User: Which surface does this minibinder cover on its target, a THUMP domain-containing protein from Thermoprotei?

Target: MGFNLMITHEPGLENYRFILAKLRSAGLNHVLVDKGPSVILLRVEDPYGFTSRLREIAGEIQVVYRVIPVDSVVDPYVEVVAEKARELAEERIPRDRTYRVTLHGRLYWLETRLPAHTMDAVRIIAEKIDRPVSLTNPDYLVYVRSVKLYHRRRYAAVTVTAPSNILTLKSEKP

Starting binder: QRLSPRLRALLESEEFEEILESGDHFDYFSASDAARAQRFLIEELGVPPELFDGSIRISGDDYVRIQKGYIAFFRLLRQ

Computed backbone of the complex, before any changes:
Amino acid sequence: MGFNLMITHEPGLENYRFILAKLRSAGLNHVLVDKGPSVILLRVEDPYGFTSRLREIAGEIQVVYRVIPVDSVVDPYVEVVAEKARELAEERIPRDRTYRVTLHGRLYWLETRLPAHTMDAVRIIAEKIDRPVSLTNPDYLVYVRSVKLYHRRRYAAVTVTAPSNILTLKSEKP
Amino acid sequence: QRLSPRLRALLESEEFEEILESGDHFDYFSASDAARAQRFLIEELGVPPELFDGSIRISGDDYVRIQKGYIAFFRLLRQ
């Protein structure tokens, strides 16, 4: 069972436990799929609605950095992520609307399994997307988050949505 | 020149380089910061103005060229 929602938060087991307790007390149904350092991966019925519900209680969860509805999960290879991003962009971004790429974490080259420099990964992703670009005022984000979990598990979460659909409570490094 | 509070916070961050590489720095721009940066890219770095129209697809190379231009702008501001 895969995840469709990602929560990033301030480090510490106490913050992880606090967030889960808050979800339960707010009646936000979820399945915990996996976790890693400062990241919680959930399966929820409606990830965009879930994010909107968390926005309503943002003052109660100040340890959270971001809540991201996840459209697709793939292995963290540049080429795989770029093709998924292309598919989602074609599906979600109207032809006359702009996008920006945001890439957090490390992606790897498929054939060599070596880490890719971030700008090389971004170049490959942007090359695949047939939509206009605005880095400073995009209509949509092509939001990619590569996460390393416990026990060497790695995933790339790919989301293509309006910036307002991702909840940002604070920058991860203020 | 006066910088927006959010842009100033980015320029002072210990995570400055990591934030720039991810593309998160674009969340720190005010509209006036964006306009100033765009002028810098066009006038100082020679970036073709049509790349900023928001009406065309651009190549991955041009995308990265623009992003690196914004990074250069941020580094200049830090000096």

Advisor: It covers a strand, a neighboring helix and nearby loops. Binder Tyr63 lies among the target's Tyr99, Val101, Val122, Ala126, Val133 and Leu135, while salt bridges reach target Arg66, Arg100, Arg123 and Glu127. The structures are models, so every effect on binding is a prediction, not a measurement.

User: The first round is E15H/G60H. Binder Glu15 rests against target Lys173, and Gly60's backbone hydrogen-bonds to target Glu127. What happens?

Advisor: The variant is predicted to bind much more weakly, and its position on the target is uncertain. Histidine may crowd the close approach that glycine allows, but either mutation could be responsible.

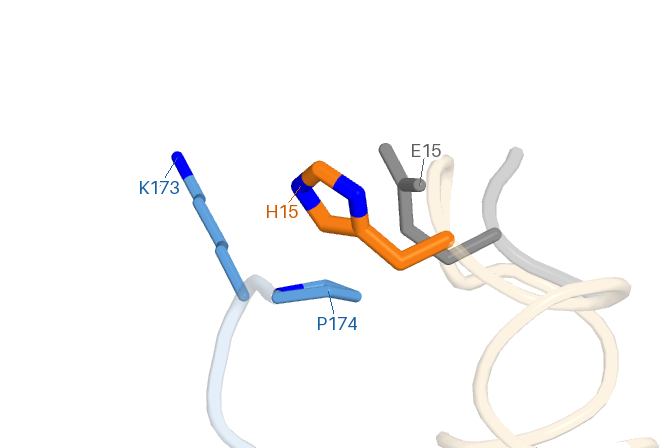
E15H beside target Lys173 and Pro174, with the old side chain gray, the new one orange and target residues blue. These views use one predicted model apiece and draw its polar contacts as dashes; some don't hold up in repeat predictions, and the text doesn't count them.

User: What about S32A? Binder Ser32 sits in a helix, without lasting target contact.

Advisor: This is expected to be a stronger binder, and it becomes the best design so far. Ala32 makes no lasting contact either. Alanine favors helices, so it may steady the binder's fold.

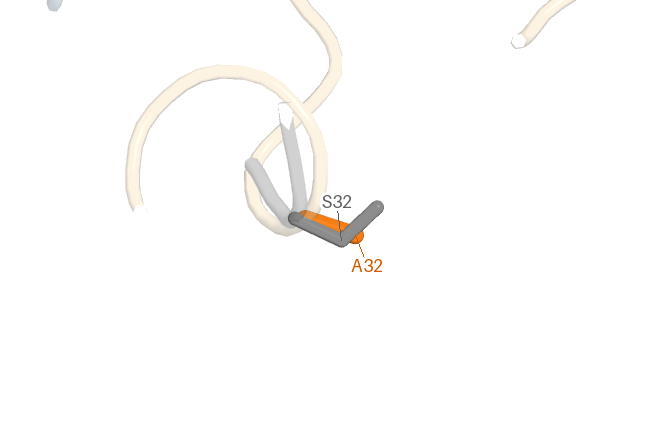
S32A, with no target residue near enough to draw.

User: V64L/I66E alters the binder's fifth helix, where Val64 touches target Met119 and Arg123, and Ile66 touches target Leu135. How does it compare?

Advisor: It is predicted to bind more weakly. Both new residues keep those partners, but a backbone hydrogen bond between binder Ile56 and target Val133 disappears. A charge beside greasy Leu135 may be costly, though the bulkier Leu64 could also contribute.

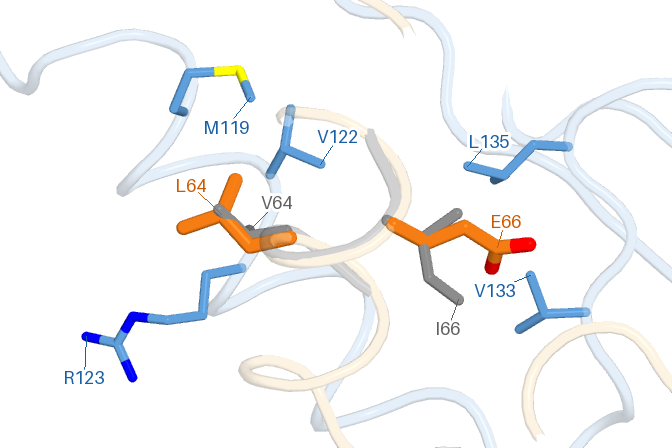
V64L/I66E with target Met119, Arg123 and Leu135.

User: Binder Ser59, in a loop, only grazes target Glu127. What does S59Y do?

Advisor: Much weaker binding is predicted, with no reliable placement of the binder. The loop leading into the fifth helix may be unable to accommodate a large ring.

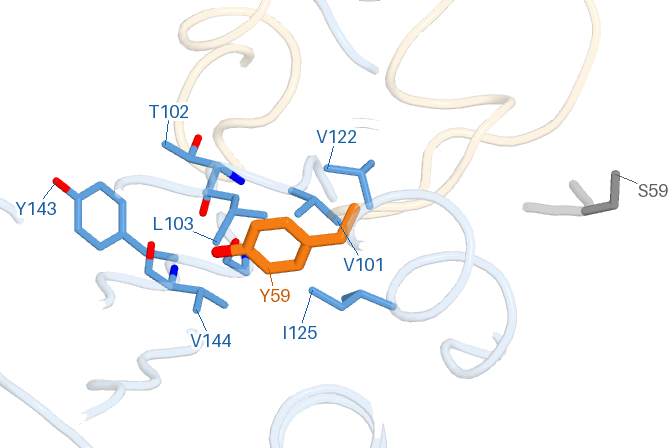
S59Y laid onto the earlier design's pose, with target Val101, Leu103 and Val122.

User: And E15F, replacing the binder glutamate that lies against target Lys173?

Advisor: Expect a weaker binder. Phe15 finds no steady partner. Binder Ser22 loses its backbone hydrogen bond to target Leu103, and binder Asp24 its bond to target His104, while binder Glu21 gains a salt bridge to target Arg106. An uncharged ring may suit this polar edge poorly and shift the adjoining segment.

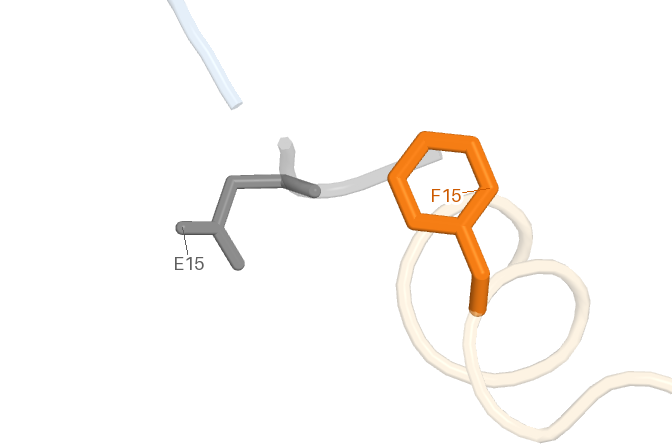
E15F, with the old binder laid onto the new pose and no target residue close enough to draw.

User: F29S removes a binder loop ring that leans on target Thr136. What follows?

Advisor: Predicted binding is about the same, so the S32A design stays. Ser29 has no regular target contact, and binder Ser22 again leaves target Leu103, while binder Leu20 reaches target Met119. The ring seems dispensable, or the new contacts compensate.

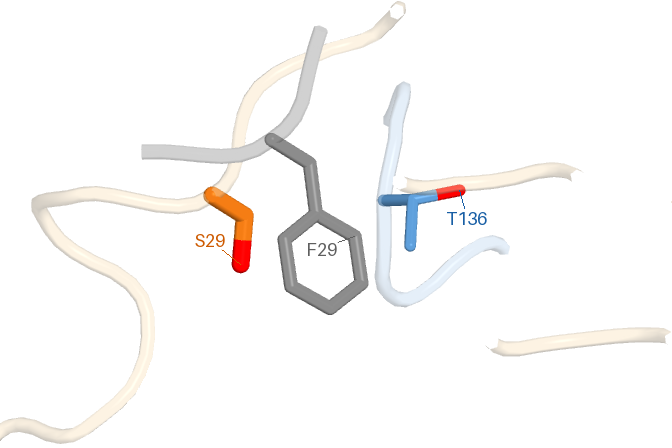
F29S beside target Thr136.

User: Next is D24E/G54N. Binder Asp24 forms a salt bridge with target Arg66 and a hydrogen bond with target His104. Binder Gly54, in a loop, skims target Thr98, Pro132 and Val133.

Advisor: The pair is predicted to bind more tightly and becomes the best design so far. Glu24 keeps both partners, touches target Thr102 and bonds through its backbone to target Arg100. Asn54 hydrogen-bonds to the backbone of target Val133, and binder Ser13 to that of target Glu172. Added polar contacts plausibly help, but neither mutation can be credited alone.

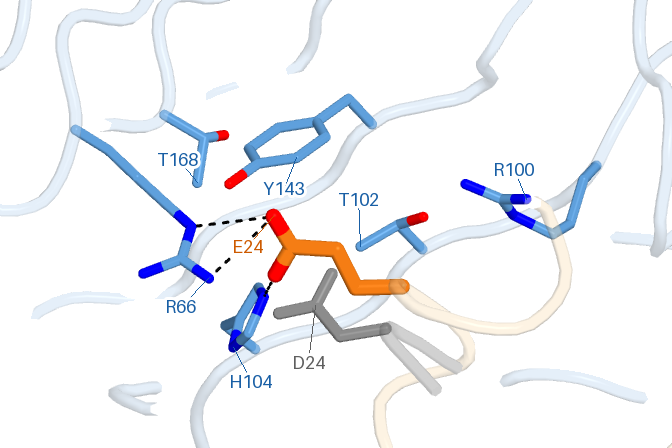
D24E with target Arg66, Arg100, Thr102 and His104.

User: How about E12K/E24D? Binder Glu12 has no steady target partner, and Glu24 has the contacts just described.

Advisor: That is expected to be a weaker binder. Lys12 also lacks a partner, and Asp24 retains only target Arg66 and His104. Binder Glu15 loses a salt bridge to target Lys173, and binder Ser13 its hydrogen bond. The shorter acid or the charge reversal could be the cause.

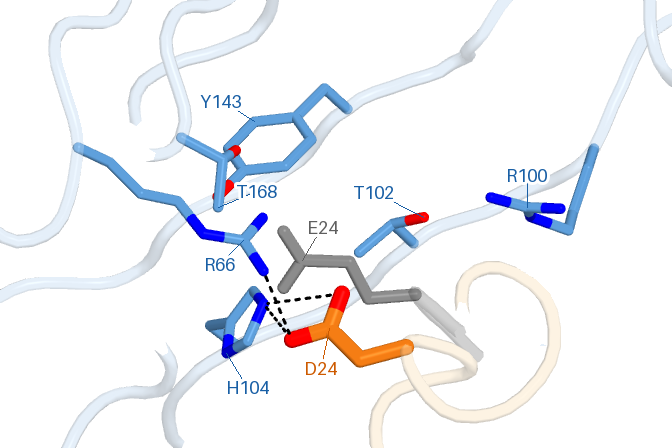
E24D among target Arg66, Arg100, Thr102 and His104.

User: Consider E24D/S55T/I66L/F74L. Binder Glu24 again starts beside target Arg66, Arg100, Thr102 and His104. Binder Ser55 brushes target Pro132, Ile66 touches target Leu135, and Phe74 has no steady target contact.

Advisor: This combination is predicted to bind more tightly, making it the best design so far. Asp24 holds target Arg66 and His104, Thr55 and Leu66 only brush target Pro132 and Leu135, and Leu74 stays off the interface. Binder Glu21 gains a hydrogen bond to target Thr118, while binder Ser13 and Glu15 lose their polar links again. These contacts do not explain the gain, but position 24 evidently need not be glutamate.

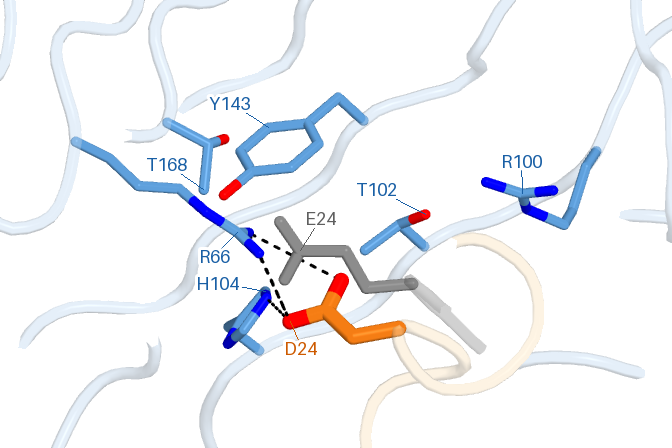
E24D with target Arg66, Thr102 and His104.

User: What does N54L do to the binder loop whose asparagine bonds to the backbone of target Val133?

Advisor: The prediction is weaker binding. Leu54 rests on target Thr98 and Ser134, but its side chain cannot hydrogen-bond. Binder Ser22 also leaves target Leu103, and binder Phe26 leaves target Thr136. A branched, greasy group here may nudge the binder out of position.

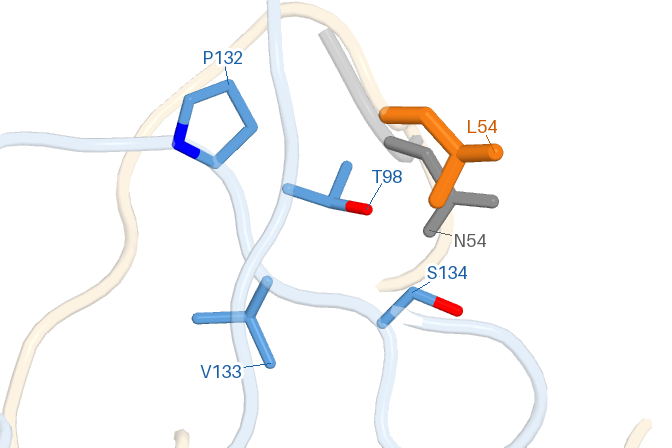
N54L with target Thr98, Val133 and Ser134.

User: Now L66Y/Q67L, where binder Leu66 lightly touches target Leu135 and Gln67 lies on target Met119?

Advisor: It is expected to be a far weaker binder, with no dependable arrangement of the complex. Tyrosine may be too bulky, or leucine a poor substitute for polar glutamine; the effects cannot be separated.

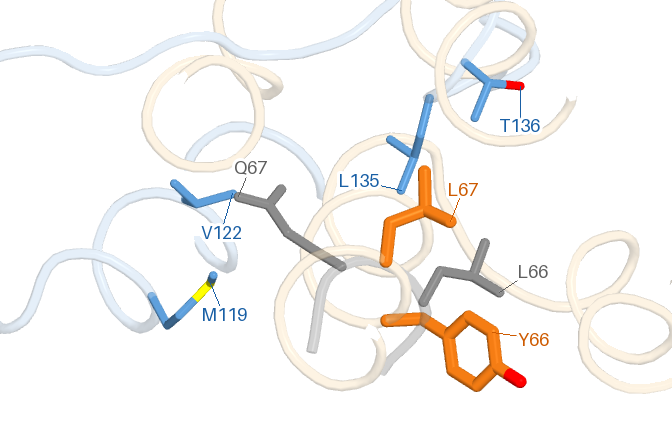
L66Y/Q67L laid onto the earlier design's pose, with target Met119 and Leu135.

User: And N54P/Q67H? Binder Asn54 bonds to target Val133, and Gln67 contacts target Met119.

Advisor: Predicted binding is essentially unchanged, and neither mutation is kept. His67 still meets Met119, while Pro54 only skims target Thr98, Pro132 and Val133. The asparagine's hydrogen bond thus looks nonessential, so leucine's earlier cost may reflect its shape.

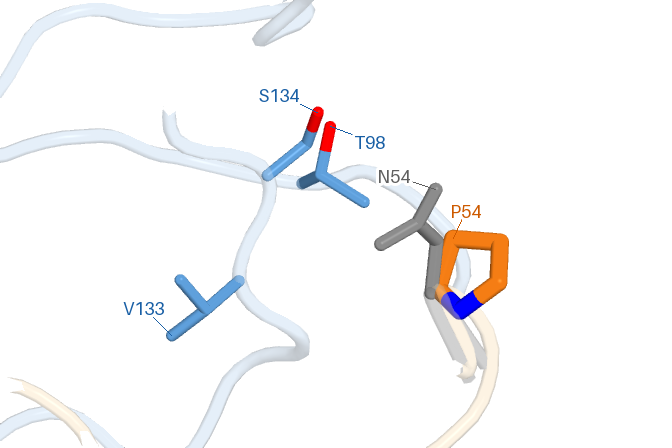
N54P near target Thr98, Val133 and Ser134.

User: E15D shortens the binder acid lying against target Lys173. Does that matter?

Advisor: It is predicted to bind about as tightly, so Glu15 stays. Asp15 has no steady target contact. Losing Lys173 alone therefore seems not to explain the phenylalanine result; negative charge or polarity may matter more.

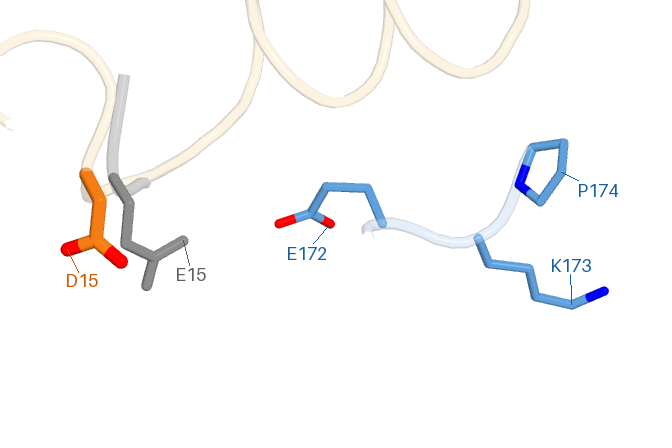
E15D near target Glu172, Lys173 and Pro174.

User: What of E18Q/E21R/A34G/K68R? Binder Glu18 touches target Pro174, Glu21 bonds to target Thr118, and Ala34 touches target Thr136. Binder Lys68 rests on target Met119, near the like-charged Arg123.

Advisor: Together they are expected to make a weaker binder. Gln18 and Gly34 lose their contacts, Arg68 keeps target Met119, and Arg21 sits near the positive target Arg106. Binder Ser22 and Phe26 also lose contacts. Repulsion or a helix loosened by glycine could contribute, but no mutation is isolated.

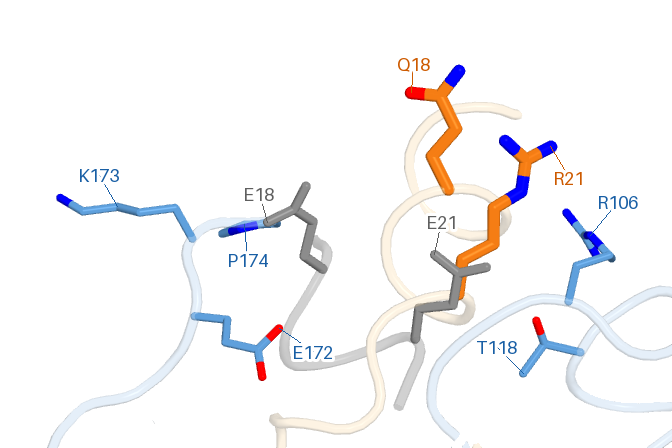
E18Q/E21R with target Arg106, Thr118 and Pro174.

User: D24R reverses the charge of the binder residue paired with target Arg66 and His104. What is the outcome?

Advisor: Predicted binding stays about level, and Asp24 is retained. Arg24 lies near the like-charged target Arg66 but hydrogen-bonds to the backbones of target Glu172 and Lys173. Binder Glu15 also gains a salt bridge to Lys173. These links may offset the lost pairing.

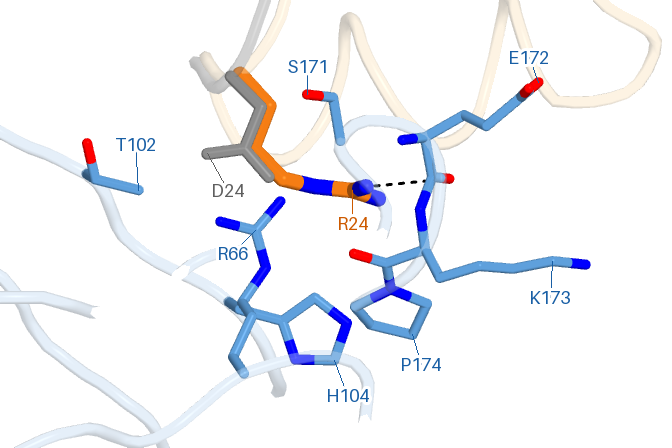
D24R with target Arg66, His104, Glu172 and Lys173.

User: What about F26W/Y28K/S59D/V64I? Binder Phe26 touches target Arg100, Leu135 and Thr136, and Tyr28 bonds to target Ser171. Binder Ser59 grazes target Glu127, and Val64 meets target Met119 and Arg123.

Advisor: The variant is predicted to bind far more weakly, and no trustworthy pose emerges. Larger side chains may crowd the interface, Asp59 may repel target Glu127, and Lys28 may not replace tyrosine's bond. Any of these could be responsible.

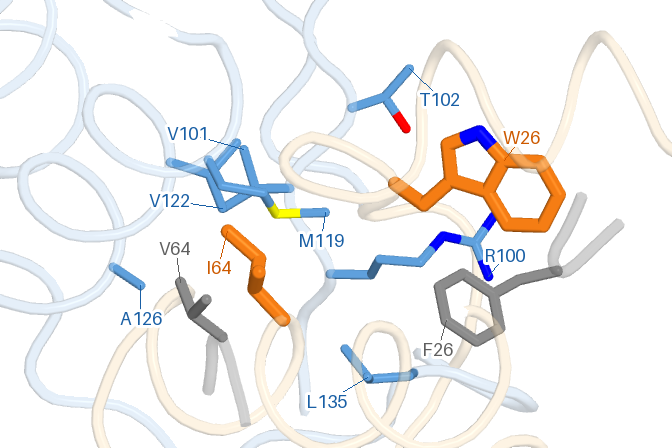
F26W/V64I laid onto the earlier design's pose, with target Arg100, Met119 and Leu135.

User: Which design comes out best overall?

Advisor: The one from round nine, carrying S32A/G54N/S55T/I66L/F74L, with position 24 back at aspartate. It is predicted to bind much more tightly than the start, with a confidently modeled interface.

Final binder: QRLSPRLRALLESEEFEEILESGDHFDYFSAADAARAQRFLIEELGVPPELFDNTIRISGDDYVRLQKGYIAFLRLLRQ

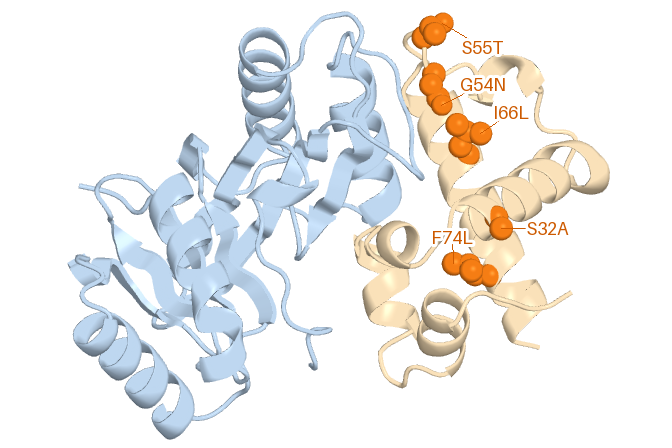
The final complex, with the target pale blue, the binder pale orange and side chains that differ from the start as orange spheres.

User: So what does this target want from a binder?

Advisor: The predictions favor a nonpolar center with polar links around it. Binder Tyr63 occupies the hydrophobic patch and bonds to target Val101's backbone. Binder Phe26 and Tyr70 cover target Leu135 and Thr136, while Val64 and Gln67 meet target Met119. Around them, binder Asp27, Asp61 and Arg57 pair with target Arg100, Arg123 and Glu127. None of these was changed alone, so their importance is inferred mainly from the structures.

On the binder, the predictions also favor small residues at 59 and 60, helix-friendly alanine at 32, an acid at 15, asparagine or possibly proline at 54, and a moderately sized nonpolar side chain at 66. Positions 24 and 29 appear tolerant. They argue against rings at 15 or 59 and leucine at 54 and, less certainly, against charge or bulk at 66 and a positive residue facing target Arg106.